User: What chemical problem does this site on a bacterial DUF1987 domain-containing protein pose for a nanobody?

Target: MDNLDITATETTPEIKFDFSNHHFLFGGESYPEHSDEFYRPILESIQQYSQNDSNEPATFVFKLTYFNSSSARVLMKLFELIDEMGENREINVEWHYHEEDDTMEEFGEDFSDDIENANFKLMSYSDD

Starting nanobody: QVKLEESGGGLVQAGGSLRLSCAASGRTLSLYEVGWFRQTPGKERELVAAIGWSGTYTHYADSVKGRFTISRDNAKSTVYLQMNSLKPEDTAVYYCAAISLRTLRVYWGPGTQVTVSS

A model of the two together, with the target as the first chain:
Amino acid sequence: MDNLDITATETTPEIKFDFSNHHFLFGGESYPEHSDEFYRPILESIQQYSQNDSNEPATFVFKLTYFNSSSARVLMKLFELIDEMGENREINVEWHYHEEDDTMEEFGEDFSDDIENANFKLMSYSDD
Amino acid sequence: QVKLEESGGGLVQAGGSLRLSCAASGRTLSLYEVGWFRQTPGKERELVAAIGWSGTYTHYADSVKGRFTISRDNAKSTVYLQMNSLKPEDTAVYYCAAISLRTLRVYWGPGTQVTVSS
Repeated sequence: MDNLDITATETTPEIKFDFSNHHFLFGGESYPEHSDEFYRPILESIQQYSQNDSNEPATFVFKLTYFNSSSARVLMKLFELIDEMGENREINVEWHYHEEDDTMEEFGEDFSDDIENANFKLMSYSDD
Repeated sequence: QVKLEESGGGLVQAGGSLRLSCAASGRTLSLYEVGWFRQTPGKERELVAAIGWSGTYTHYADSVKGRFTISRDNAKSTVYLQMNSLKPEDTAVYYCAAISLRTLRVYWGPGTQVTVSS
């Protein structure tokens, strides 16, 4: 599979998928006007990746600072796919949030509670 | 369960102002997106303005940009729509809606009538 690299915009996150190294980055703010159009190729690429027969650990990194309800719907679907992959291989999820952002921490805790088959870590960061 | 109630509707002359309030009970609005919609008889309900859960991200229909301002006060569990420079075509029932970021359920208020006379 070819790597997926989408530059962040004001309303859409950076997407950086390195399939050969099994590393998947989502960063920035997500409130696209047409979330289905933006996320469709991203979700399709992860579904295709999930069908590959690999035993390598995979890491999904979320460095989101904001998301709207339509993006939350995509995140829920994405975590379902991630959890399904975790039934048969090592899957690591990193949820990064600013240490002063209690709301993003709470979202991470909520998503983590629904995950059964992946190693979900909440990771705070500070300025500098 | 969140329960929404709109207030502040009524009769106003063209060029006037109204401030609508959407008060939530049962739960706070801190993890909700909130929008104002309006509906005239025989037409579909249309989005007027929306505000993200942080209060920073707002959206307005083209027909109200520059005249309407949406804001939120999470401490009071209330969202406001300040409507200035009102026109007869702004006449409608105005509805508050909230969508939970946790469950994606949508909750609607019963609506409040706004009537703008020429």

Expert: Its helices and loops mix aromatic rings and methionines with charged and small polar groups. A binder must cover the greasy parts without leaving buried polar atoms unpaired. All structures and binding effects here are computed, not measured. Numbering runs sequentially along each chain, not by an antibody scheme.

User: Binder L31 in CDR1 touches target F107, and S54 in CDR2 touches target Y66. Suppose L31H and S54F are both present. Is predicted binding poorer?

Expert: Yes, much poorer. No reliable pose emerges, and neither substitution can be blamed separately.

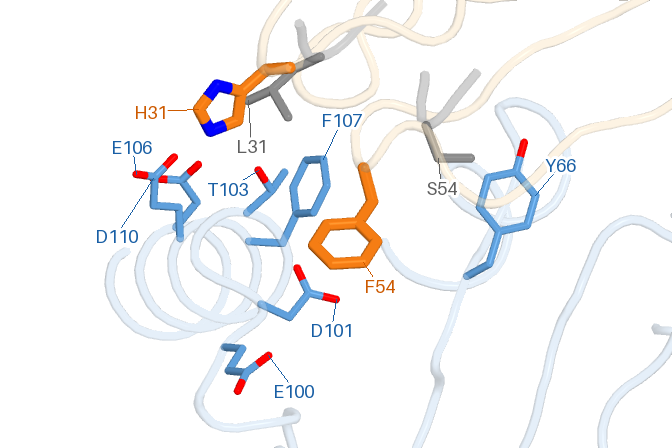
L31H and S54F near target Y66 and F107, with old side chains gray, new ones orange and target residues blue. These views use one predicted model apiece and draw its polar contacts as dashes; only those that persist from model to model count as bonds in the text.

User: In CDR3, L101 rests against target F67, N68, S69 and F107. What affinity change is expected for L101G?

Expert: A large decrease, with no dependable pose. Glycine probably leaves a hollow there and loosens the loop.

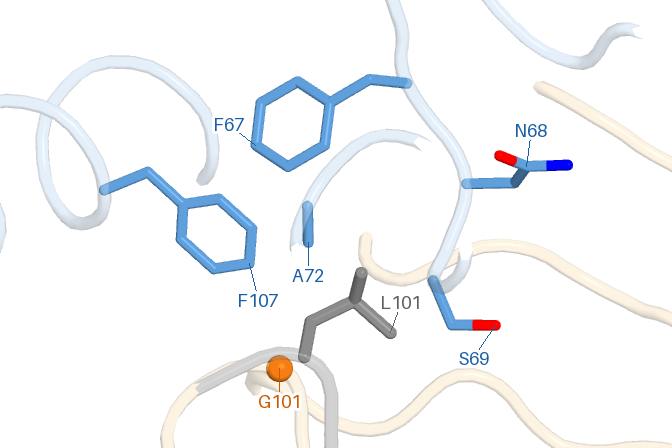
L101G beside target F67, N68, S69 and F107.

User: W53 in CDR2 contacts target Y66, T103, M104 and F107 and hydrogen-bonds to the F67 backbone. How does predicted binding shift with W53V?

Expert: Sharply downward, and the binder's placement becomes uncertain. Valine has neither the indole's breadth nor its NH donor, and both may matter.

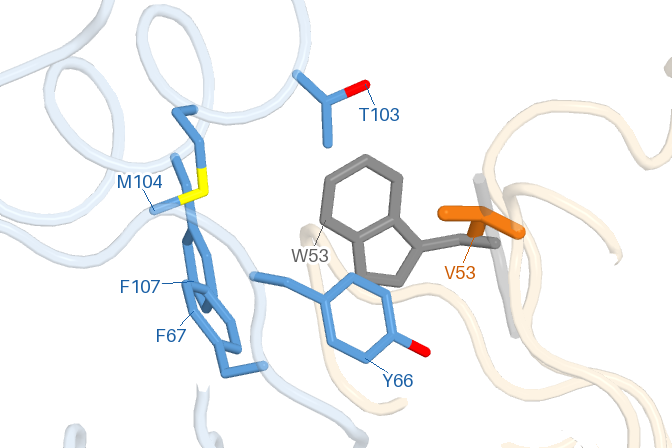
W53V among target Y66, F67, M104 and F107.

User: L104 in CDR3 lies against target S69, R73 and M76. Would L104I make a poorer binder in the model?

Expert: Yes. Isoleucine keeps target R73 and M76 but trades S69 for A72. The two side chains are equally large, so shape is the likely issue.

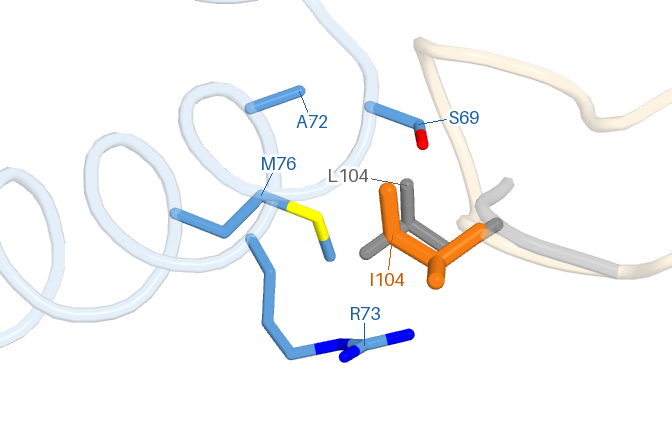
L104I with target S69, A72, R73 and M76.

User: W53 and L101 both reach target F67 and F107. What is the expected affinity change for W53L with L101I?

Expert: A steep drop, without a trustworthy pose. Staying hydrophobic is apparently not enough, though the two effects cannot be separated.

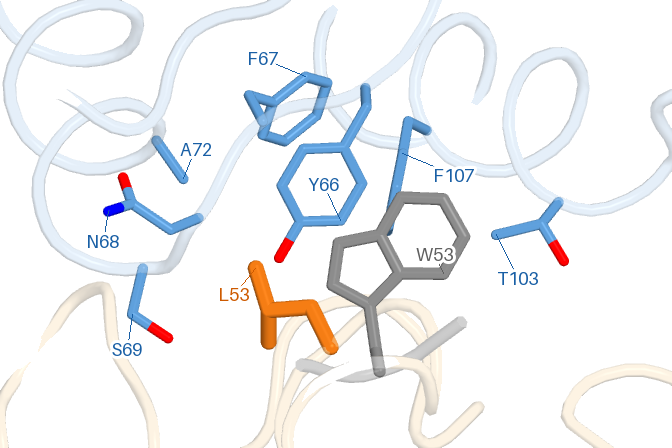
W53L near target Y66, F67 and F107.

User: Y57 in CDR2 hydrogen-bonds to target E29 and touches Y31 and Y66. Which way does modelled binding move if Y57I accompanies L101F, at the leucine beside target F107?

Expert: Far downward, with no convincing arrangement. Isoleucine cannot make that hydrogen bond and phenylalanine may crowd its site; either could be responsible.

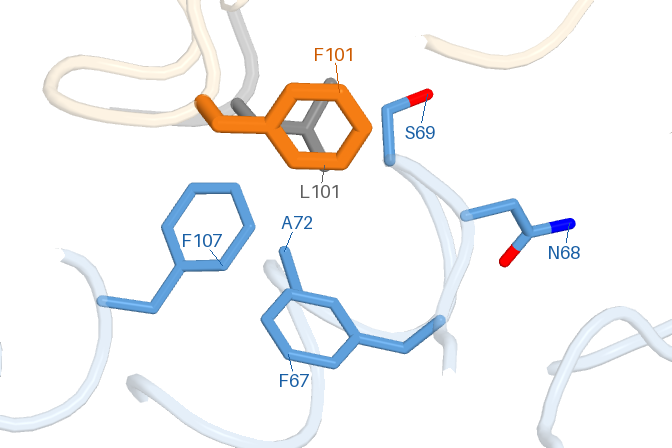
L101F beside target F67, S69 and F107.

User: Suppose L101M replaces the leucine against target F67, N68, S69 and F107. Is the predicted binding poorer?

Expert: No, better, and this variant becomes the current lead. Methionine keeps the same partners, while binder L31 loses touch with target F107. The contacts don't explain the gain, but a flexible, unbranched chain may fit more comfortably.

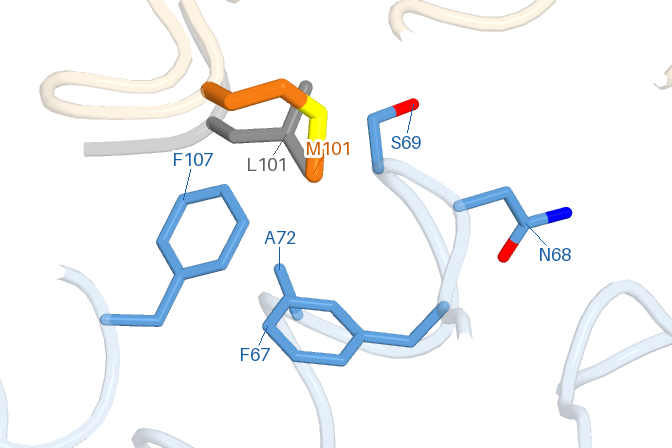
L101M with target F67, N68, S69 and F107.

User: I99 in CDR3 touches target S69, and W53 spans Y66 to F107. What affinity change is expected for W53Y with I99N?

Expert: A decrease from the current lead. Asparagine hydrogen-bonds to target S69, but tyrosine loses M104 and the F67 backbone bond. Those losses may outweigh the new bond, though neither substitution is isolated.

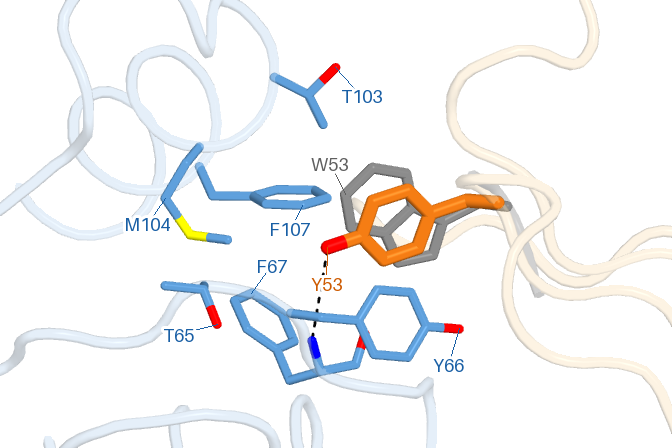
W53Y among target Y66, F67, M104 and F107.

User: W53 and Y57 hydrogen-bond to target F67 and E29, respectively. How does predicted binding shift with W53Y and Y57T?

Expert: Downward. Tyrosine again misses target M104 and F67, while threonine keeps Y31 and Y66 but loses E29. Binder L31 regains target F107. W53Y is a suspect in both variants, but never appears alone.

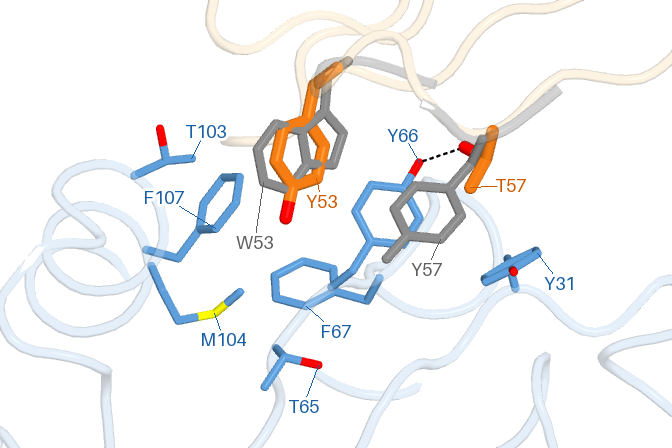
W53Y and Y57T near target Y31, Y66 and F107.

User: In the current lead, S54 touches target Y66, and L104 meets S69, A72, R73 and M76. Would S54N with L104F weaken predicted binding?

Expert: Yes, greatly. Asparagine keeps target Y66, while phenylalanine loses S69, as isoleucine does. Leucine's shape may matter, but S54N could share the blame.

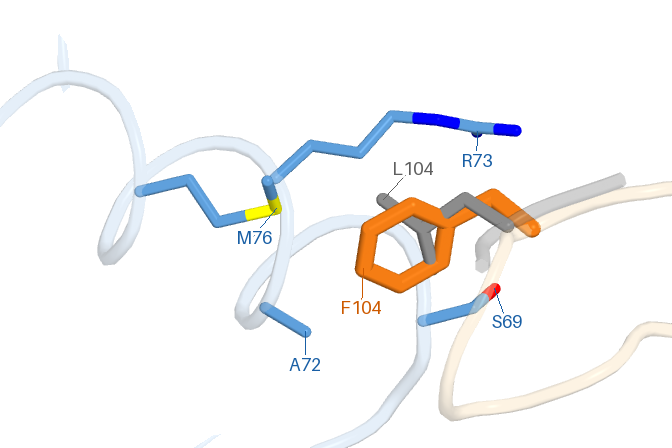
L104F with target S69, A72, R73 and M76.

User: E33 in CDR1 hydrogen-bonds to both the side chain and backbone of target S69. What is expected of affinity with E33I?

Expert: A large decrease, and the pose cannot be trusted. Isoleucine cannot accept those bonds, which probably help position the binder.

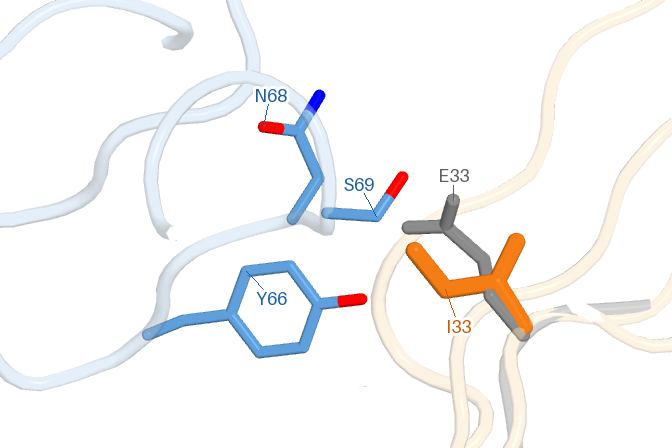
E33I laid onto the earlier design's pose, beside target N68 and S69.

User: Y57 bonds to target E29 and leans on Y31 and Y66. Does Y57H shift the computed binding?

Expert: It shifts upward, so Y57H joins L101M in the current lead. Histidine retains the bond and both tyrosine contacts. A smaller polar ring may sit better, but the contacts alone don't show why.

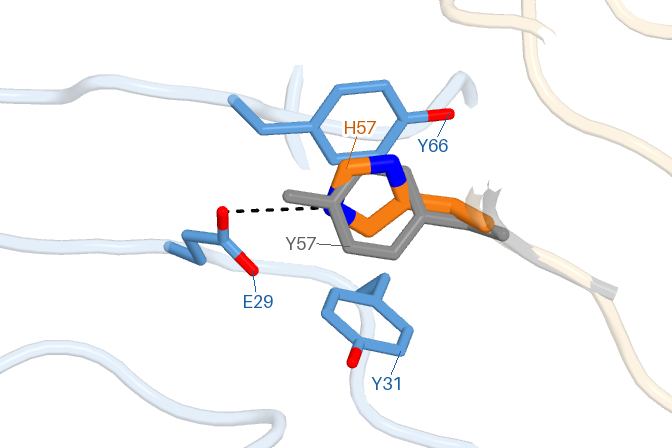
Y57H with target E29, Y31 and Y66.

User: G52 in CDR2 only grazes target Y66, and I99 touches S69. Suppose G52T and I99L are present. Is the binder predicted to be poorer?

Expert: Yes, by a wide margin. Threonine meets target Y66, leucine scarcely reaches S69, and binder E33 loses its hold on S69. Binder S30 and L31 gain target E106, and R102 settles against D110. The binder seems to shift, with the new contacts failing to replace E33's bonds.

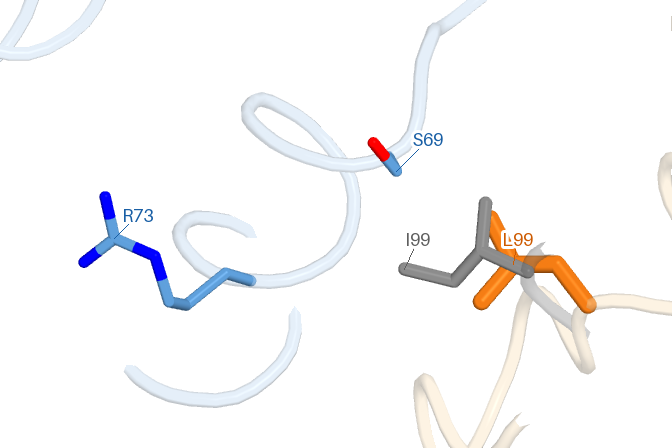
I99L near target S69 and R73.

User: L31 now touches target F107, as does M101, which also meets F67, N68 and S69. What affinity change is expected for L31H with M101H?

Expert: A decrease. H31 hydrogen-bonds to target E106, and H101 to the backbone at F67 and S69. However, binder R102 loses its salt bridge to target E106, and binder E33 and L104 pack less against S69. The new bonds may not repay the cost of burying polar rings.

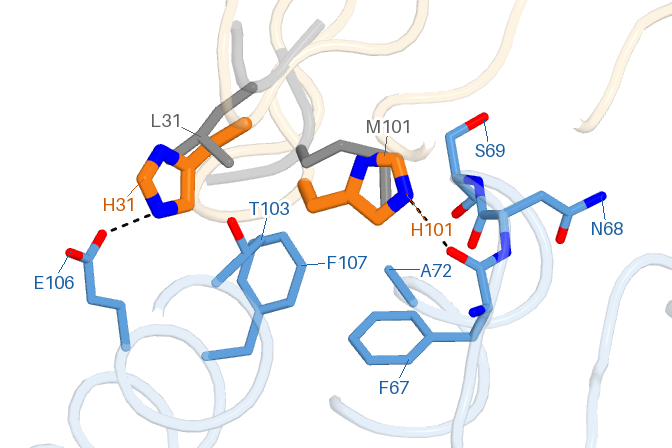
M101H and L31H near target F67, S69, E106 and F107.

User: L31 sits on target F107, and R102 in CDR3 forms salt bridges with E106 and D110. How does predicted binding shift with L31K and R102V?

Expert: Upward, making this variant the current lead. K31 takes over both salt bridges and still touches target F107, while V102 rests against D110. Lysine plausibly serves both needs, with its carbon chain on the ring and its charge at the acids, but the credit belongs to the pair.

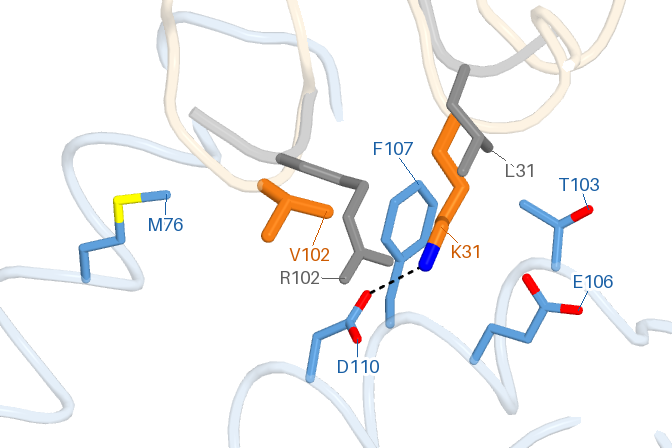
L31K and R102V with target E106, F107 and D110.

User: Which design is best overall?

Expert: The one carrying L31K, Y57H, L101M and R102V. It is predicted to bind far better than the start, with a confidently modelled interface.

Final nanobody: QVKLEESGGGLVQAGGSLRLSCAASGRTLSKYEVGWFRQTPGKERELVAAIGWSGTHTHYADSVKGRFTISRDNAKSTVYLQMNSLKPEDTAVYYCAAISMVTLRVYWGPGTQVTVSS

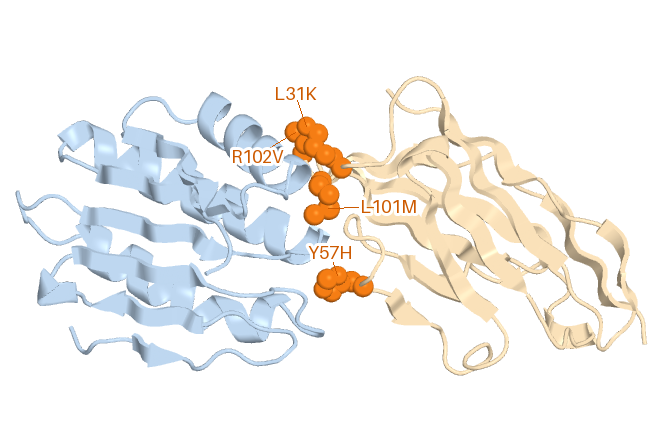
The final complex, with the target pale blue, the binder pale orange and side chains that differ from the start as orange spheres.

User: What does this target want from a binder?

Expert: The predictions favor a core of binder W53, covering target Y66, M104 and F107 while bonding to the F67 backbone, and binder E33, holding target S69. Around them, they favor flexible methionine at 101, leucine at 104 against target R73 and M76, and a small hydrogen-bonding ring at 57 facing target E29. The acidic pair, target E106 and D110, suits a positive partner, best supplied here by binder K31 alongside V102.

They disfavor shrinking W53, making position 33 hydrophobic, and putting glycine at 101 or isoleucine at 104. Binder G52, S54 and I99 are safest kept, although they change only in paired substitutions. Extra contacts appear to be a poor trade when they disturb the hold on target F67 and S69.